# Designing a minibinder for leucine zipper transcription factor-like protein 1

The target is leucine zipper transcription factor-like protein 1 from Spironucleus salmonicida.

Target sequence: MQKPVQDVVRFFSLFFKQSLSEIQSISQDQLQELNFSGKSVFDVEEVREVLTSFASQINSLVSSDQEKISKLAGSLAMQLMSQASEQSVEIQPKITDLENEARLKMFEKGVDNQNATQFKKVDNTSLIQNEGRIKELEAQLLQKDAELAEAGQLLQAKVDAAPQYQNIVRMMKKKNEEIEELRDRLGE

Starting minibinder: MSPEEAREEKEKMIPFLERKLQRAIRLGASEEKIARIANMIERVAKGELTGADVARRAREVNSS

Predicted starting complex, target first:
């Protein structure tokens, strides 16, 4: 992997580690604040105030970090485009290819998320994005089914004419089994 | 309470408030919010605020 790419990955890895460290610091500071208060008994409204204050601090930090990530990505892209322009090279990033799985797998550290403690799975924005992805996968499966059905009809006509095509039919049967497995994953 | 207990509480309050100040500056908090935190640090250093005072004021700053 080229050194400039390694430097970018390292930079963002450190950014996320620092962000997590700050969240941990806010949590520790919240406990210290309770200790300074001198109170051993809290009523429901006092608990609500403490939780609201804690959530506000976390939300501010996370929102700031999320905004900064977007700006840092834009800054990097502008730097690269400027360098390409200086060498009379035209480049155009493909935003729809950013989540290319083969490329993402080149960065071993990019897969890190065991049991995240986020309950935000019920976020309506996440649900809408997931539903859109599901519909796209269903359309791809439908297209593949139509392609297999057409190939199957052509193959059946050849099988009727010559028995030597039975190996091809067996191979298509295996492909259909793989499609059914993908459908089971999507239907959950 | 005892002078030793007051000194120990002060030694814990100042780093706590300094972390709040640094965080507020990094997050771009208003000049008023930053000044309130800085004032709390100065008054703790002078022995003018108790731990209960600091906890209350810090929570008010968090909510603003």
């Amino acid at each position: 992997m080229q050194k400039p790419v390694q430097d970018v990955v390292r930079f963002f890895s450190l950014f996320f580690k620092q962000s997590l460290s700050e969240i941990q610091s806010i949590s520790q500071d919240q406990l210290q604040e309770l200790n300074f208060s001198g109170k051993s008994v809290f009523d429901v409204e006092e608990v609500r105030e403490v939780l609201t204050s804690f959530a506000s601090q976390i939300n501010s930090l996370v929102s700031s970090d999320q905004e900064k990530i977007s700006k840092l990505a834009g800054s990097l892209a502008m730097q690269l485009m400027s360098q390409a322009s200086e060498q009379s090279v035209e480049i155009q990033p493909k935003i729809t290819d950013l989540e290319n799985e083969a490329r993402l797998k080149m960065f071993e550290k990019g897969v890190d998320n065991q049991n995240a403690t986020q309950f935000k799975k019920v976020d309506n924005t996440s649900l809408i994005q997931n539903e859109g992805r599901i519909k796209e996968l269903e359309a791809q499966l439908l297209q593949k089914d139509a392609e297999l059905a057409e190939a199957g009809q052509l193959l059946q006509a050849k099988v009727d004419a010559a028995p030597q095509y039975q190996n091809i039919v067996r191979m298509m049967k295996k492909k259909n089994e793989e499609i059914e497995e993908l459908r089971d994953r999507l239907g959950e | 309470m005892s002078p030793e207990e007051a000194r120990e509480e002060k030694e814990k309050m100042i780093p706590f408030l300094e972390r709040k100040l640094q965080r507020a500056i990094r997050l771009g908090a208003s000049e008023e919010k930053i000044a309130r935190i800085a004032n709390m640090i100065e008054r703790v250093a002078k022995g003018e605020l108790t731990g209960a005072d600091v906890a209350r004021r810090a929570r008010e700053v968090n909510s603003s």

All structures and binding outcomes here are computed predictions, not measurements.

## Helix 1 and the target's D29 to F36 stretch

Step 1 applies E9→F/Q22→L to the starting design, our first baseline, and predicted binding is greatly reduced. In binder helix 1, E9 grazes the target's F36, whereas F9 finds no steady partner, and position 22 has none before or after. The pose shifts, and the binder's A55 and R59 lose hold of target E33. The added hydrophobic surface appears to find nothing to bury itself against.

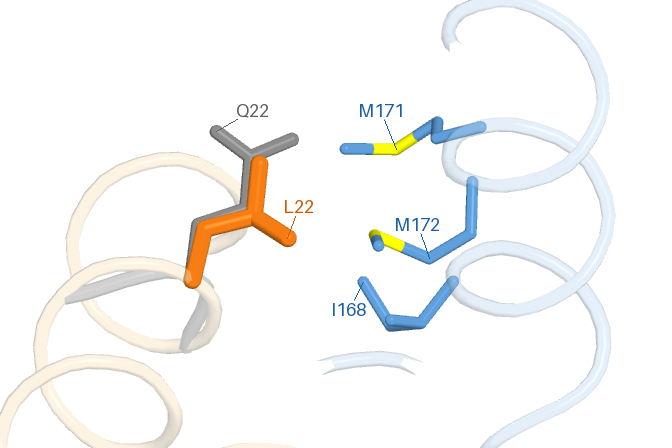
Q22→L near target I168, M171 and M172, with the old binder laid onto the new pose; in close-ups the old side chain is gray, the new one orange and target residues blue. In every panel, a dashed line is a polar contact in that particular model; a bond that most other predictions lack is treated as absent in the text.

With R19→N/R59→H in step 2, predicted binding is reduced. R19 forms a salt bridge with target D29 and a hydrogen bond to Q32, while the shorter, neutral N19 only brushes D29. On helix 3, H59 keeps the backbone hydrogen bond to target E33 and adds packing on E49. The lost charge pair is the likelier cost.

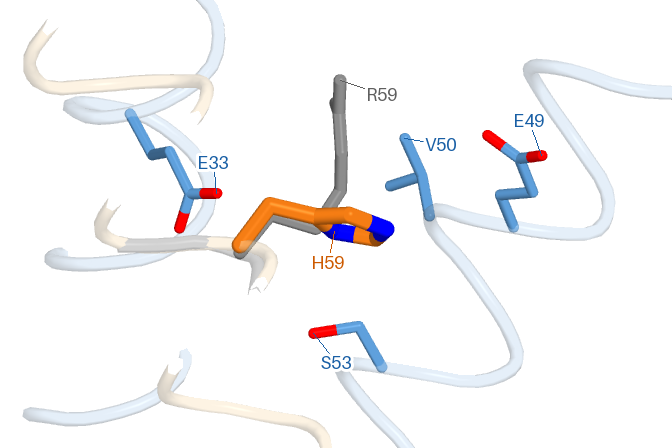
R59→H with target E33, E49, V50 and S53.

Step 3 tries F16→L/R26→K, and predicted binding is improved. F16 rests on target D29, E33 and F36; the smaller leucine trades F36 for Q32. K26 keeps the arginine's salt bridge to target E22 but gives up D65.

Around target E33, the binder's K20 gains a salt bridge, N62 a hydrogen bond and A58 packing, while A55 and R59 let go. R19 also loses its bond to target Q32. The rearrangement at E33 may explain the gain, though neither edit can be credited alone. Both enter the baseline.

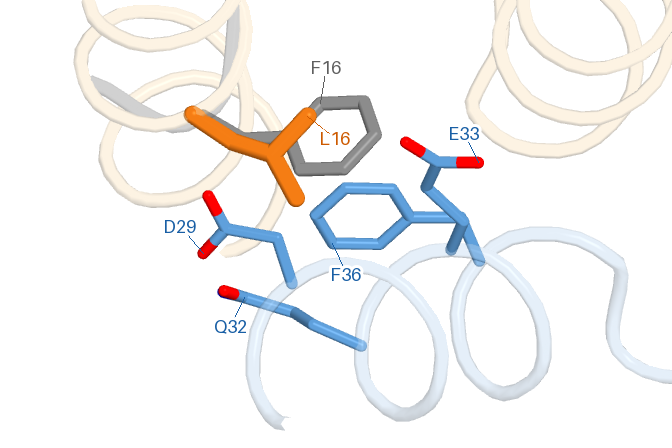
F16→L with target D29, Q32, E33 and F36, the old binder laid onto the new pose.

## The polar contacts of helices 1 and 3

Predicted binding for step 4, E9→S/A38→F/N62→Y, is reduced. In the baseline E9 packs on target F36, a contact the short serine loses. On helix 2, F38 merely exchanges a glancing touch on target I168 for one on V169. On helix 3, Y62 still packs on target S53 and Q57 but lacks the asparagine's hydrogen bonds to E33 and S53, plausibly because its hydroxyl sits too far out. The pose shifts as well.

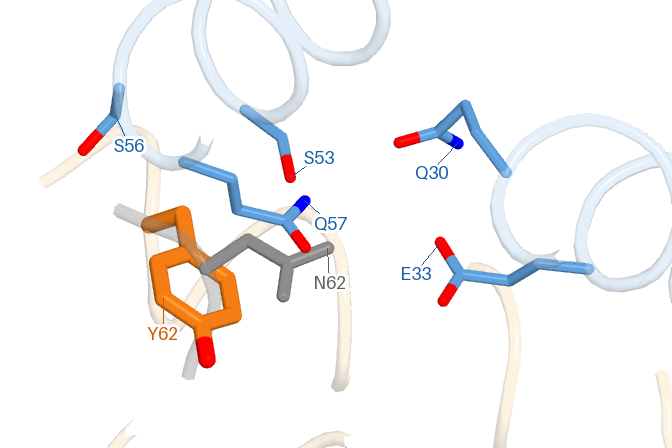
N62→Y with target Q30, E33, S53, S56 and Q57.

Step 5, L16→V/R23→N/K26→E, leaves predicted binding sharply reduced, and no reliable complex emerges. We can reason only from the baseline, where L16 lies on target D29, Q32 and E33, R23 pairs with D29, and K26 pairs with E22. Valine has less reach, asparagine has no charge, and glutamate would be expected to repel E22.

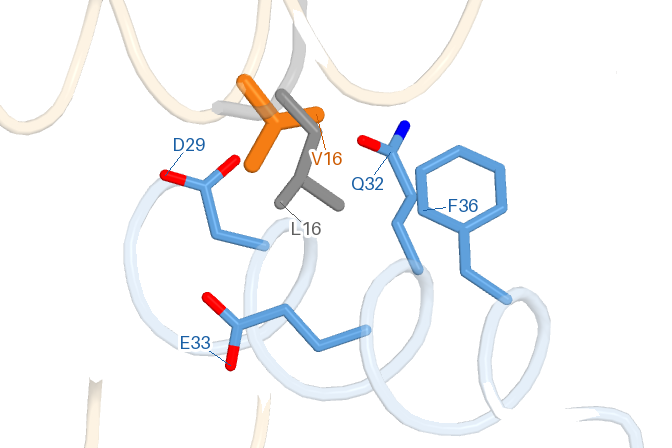
L16→V with target D29, Q32, E33 and F36.

In step 6, E9→F/R19→N/S63→I, predicted binding is again much reduced. F9 does pack on target F36, and I63 turns the serine's light touch into packing on target T52 and S53. However, N19 gives up the D29 salt bridge, and the binder's A52 loses its backbone-to-backbone hydrogen bond with F36. New hydrophobic contact seems not to repay these losses.

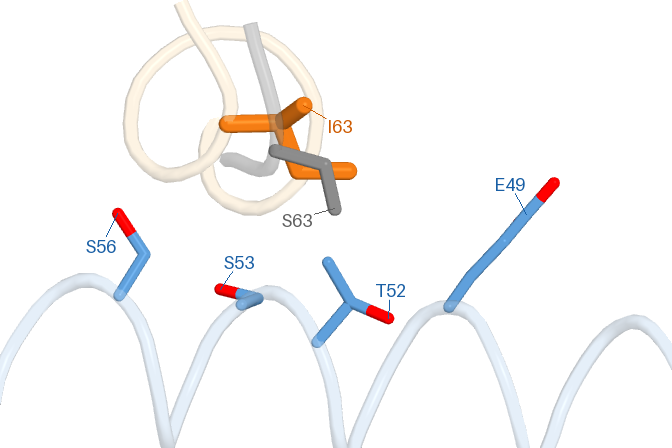
S63→I with target E49, T52, S53 and S56.

## The surface around target F36

E9→I/L16→R/E31→P makes up step 7, where predicted binding is heavily reduced and the binder has no dependable placement. The edits replace E9 against target F36, L16 against D29, Q32 and E33, and E31 at the fringe of I168. Arginine might seem suited to the acidic neighbors, but it removes a hydrophobic side chain, and proline could disturb helix 2. These effects cannot be separated.

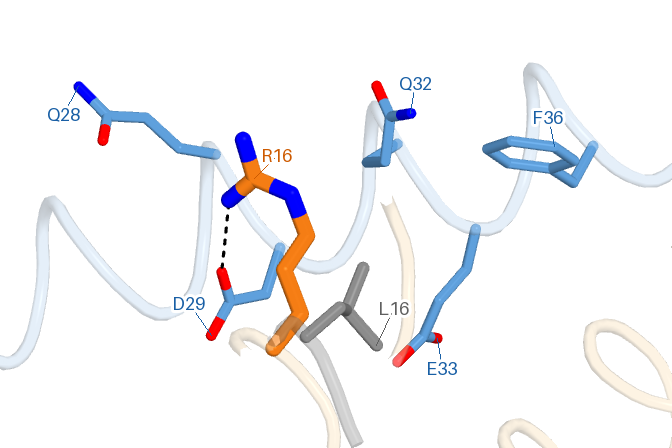
L16→R with target Q28, D29, Q32, E33 and F36.

Step 8 combines E9→F/L16→F, and predicted binding is strongly reduced. The model cannot settle on a complex, so there are no new contacts to read. F16 is accommodated in the starting design, which points suspicion toward F9 or the combination: both rings might crowd the target's F36.

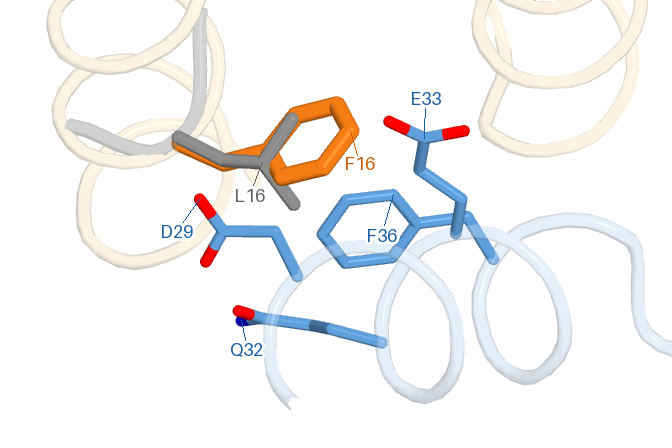
L16→F with target D29, Q32, E33 and F36, the variant laid onto the earlier pose.

## Target D29 and the edges of the site

For step 9, M13→L/R19→N/I25→Q, predicted binding is reduced by a wide margin. L13 packs on target F36 as the methionine does. Q25 loses the isoleucine's packing on target A161, and N19 only skims target S25 and D29. The missing D29 salt bridge is common to steps 2, 6 and 9, which suggests that position 19 needs a long, positive side chain.

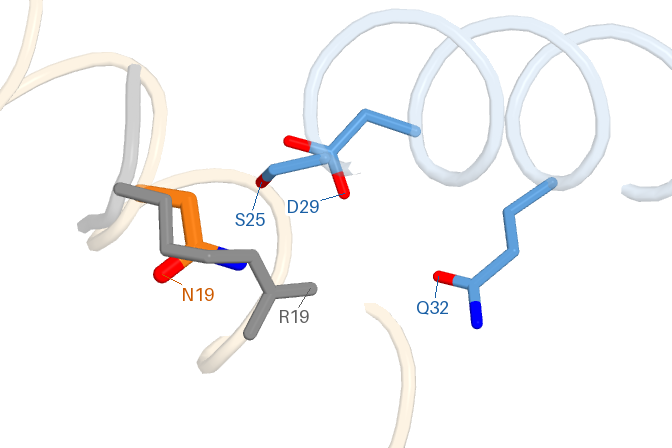
R19→N with target S25, D29 and Q32.

Step 10 introduces R19→E/N62→Y. Predicted binding is greatly reduced, with no trustworthy binding mode. On the baseline geometry, E19 would face target D29 with a like charge, while tyrosine would replace the compact amide that bonds to target E33 and S53. Either could contribute.

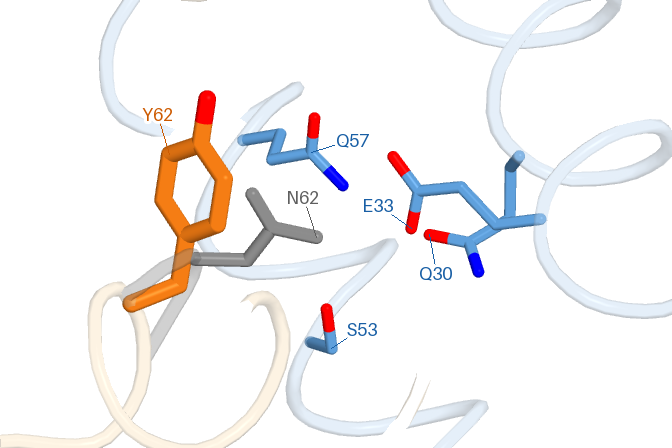
N62→Y with target Q30, E33, S53 and Q57, the variant laid onto the earlier pose.

Under L27→M/G51→F, step 11, predicted binding is severely reduced. Locally both edits add contact: M27 extends the leucine's packing from target S60 to L61, and F51 lies against target F36, which the glycine hardly reaches. Yet the pose shifts and the binder's neighboring A52 loses its backbone hydrogen bond to F36. A bulky ring here may prevent the close approach that backbone pairing requires.

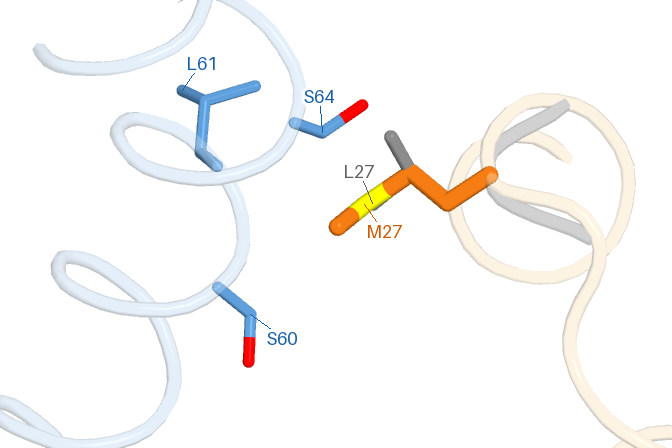
L27→M with target S60, L61 and S64, the old binder laid onto the new pose.

Step 12 is R23→H/N62→D, and predicted binding is far reduced from the baseline. H23 retains packing on target I26 but loses the D29 salt bridge. D62 still hydrogen-bonds to target S53 and adds a bond to Q57, but brings a negative charge close to E33. Aspartate has the shape of asparagine without its side-chain hydrogen-bond donor, so a favorable pairing probably becomes a repulsion.

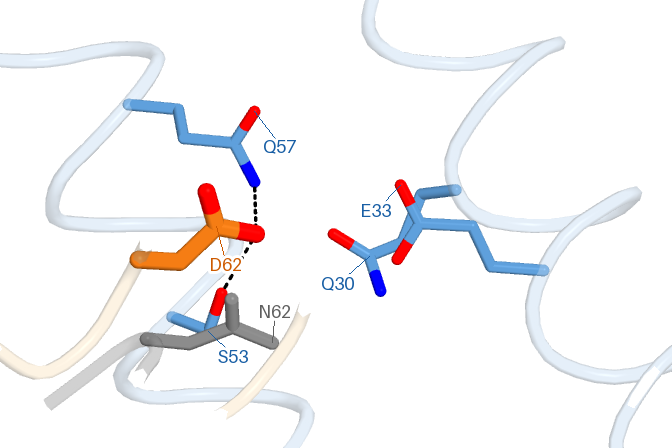
N62→D with target Q30, E33, S53 and Q57.

After M13→Y/L27→D/A35→M in step 13, predicted binding is drastically reduced and the complex is too uncertain to interpret. In the baseline, these residues pack on target F36, S60 and I168, respectively. Tyrosine and methionine may be too bulky for their places, and aspartate puts a charge where leucine offers a nonpolar surface.

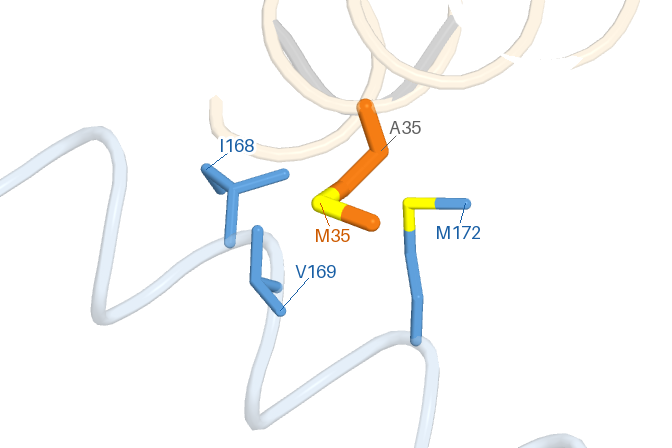
A35→M with target I168, V169 and M172, the variant laid onto the earlier pose.

## The region around target E33, S53 and Q57

Step 14 makes the edits E42→D/N62→L, and predicted binding is substantially reduced. D42, on helix 2, touches target Y165, where the glutamate has no steady partner. L62 keeps only the packing on target Q57, losing the hydrogen bonds to E33, S53 and S56. The binder's A55 and A58 also lose packing on target F36 and E33. Leucine is close to asparagine in size, so polarity appears to matter here.

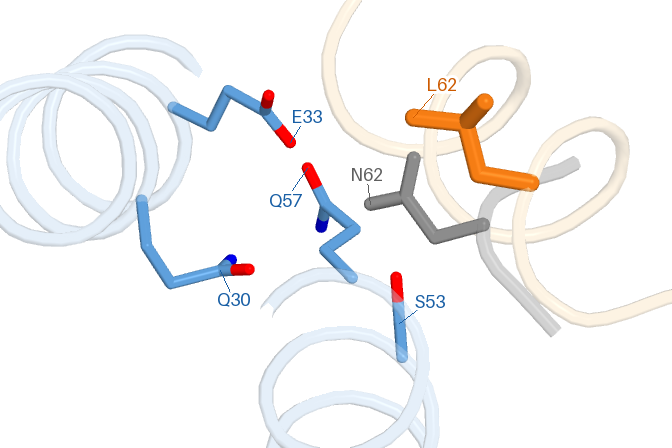
N62→L with target Q30, E33, S53 and Q57.

With R23→D/N62→D, step 15, predicted binding is greatly reduced, and no credible complex forms. The baseline's R23 pairs with target D29, and its N62 bonds to E33. Both would now present acid to acid, consistent with the unfavorable charge seen in step 12.

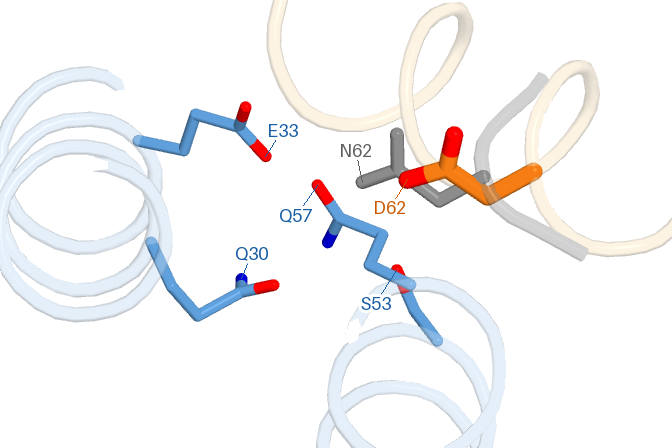
N62→D with target Q30, E33, S53 and Q57, the variant laid onto the earlier pose.

Step 16 brings L16→F/K20→M/E60→K, and predicted binding is improved. F16 trades target Q32 for F36 while still covering D29 and E33. M20 surrenders the lysine's salt bridge to E33 and has no steady partner, but the binder's R59 now pairs with E33 instead. R19 regains its hydrogen bond to target Q32 and A55 returns to E33, while A58 leaves E33 and N62 loses its bonds to E33 and S53.

Binder position 60 has no steady contact either way, though lysine might suit this acidic site at long range. No edit is isolated, and all three enter the baseline.

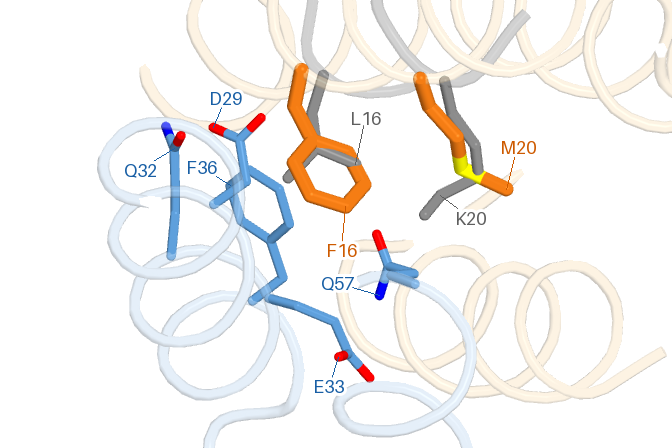
L16→F/K20→M with target D29, Q32, E33, F36 and Q57.

## What the target asks of a binder

The step 16 design is the best overall, with a confidently modelled interface and improved predicted binding over the start. Position 16 is phenylalanine again, so the net edits are K20→M/R26→K/E60→K.

Final sequence: MSPEEAREEKEKMIPFLERMLQRAIKLGASEEKIARIANMIERVAKGELTGADVARRARKVNSS

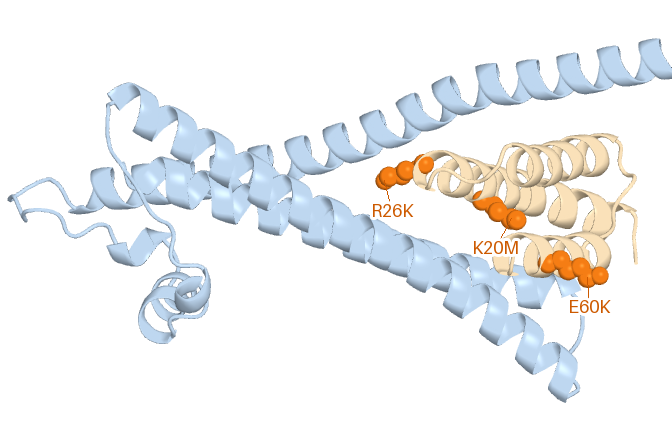
The final complex, target pale blue and binder pale orange, with side chains that differ from the start as orange spheres.

The predictions favor long, positive side chains facing the target's acids: binder R19 and R23 at D29, K26 at E22, and a basic partner for E33, supplied by K20 or R59. They also favor enclosing target F36 with binder K12, M13 and the backbone of A52, with phenylalanine or leucine at position 16 nearby. Binder L27 covers target S60 and L61, and the small A35 meets I168.

At binder position 62, the small, neutral, polar asparagine is favored. Its hydrogen bonds vary between designs, but every variant with tyrosine, leucine or aspartate there fares worse.

Since every step combines edits, the cautions are inferences. The predictions argue against acids facing target E22, D29 or E33, against shortening the binder's R19 or R23, against replacing its E9, and against bulk at position 51 that could break the backbone pairing with target F36.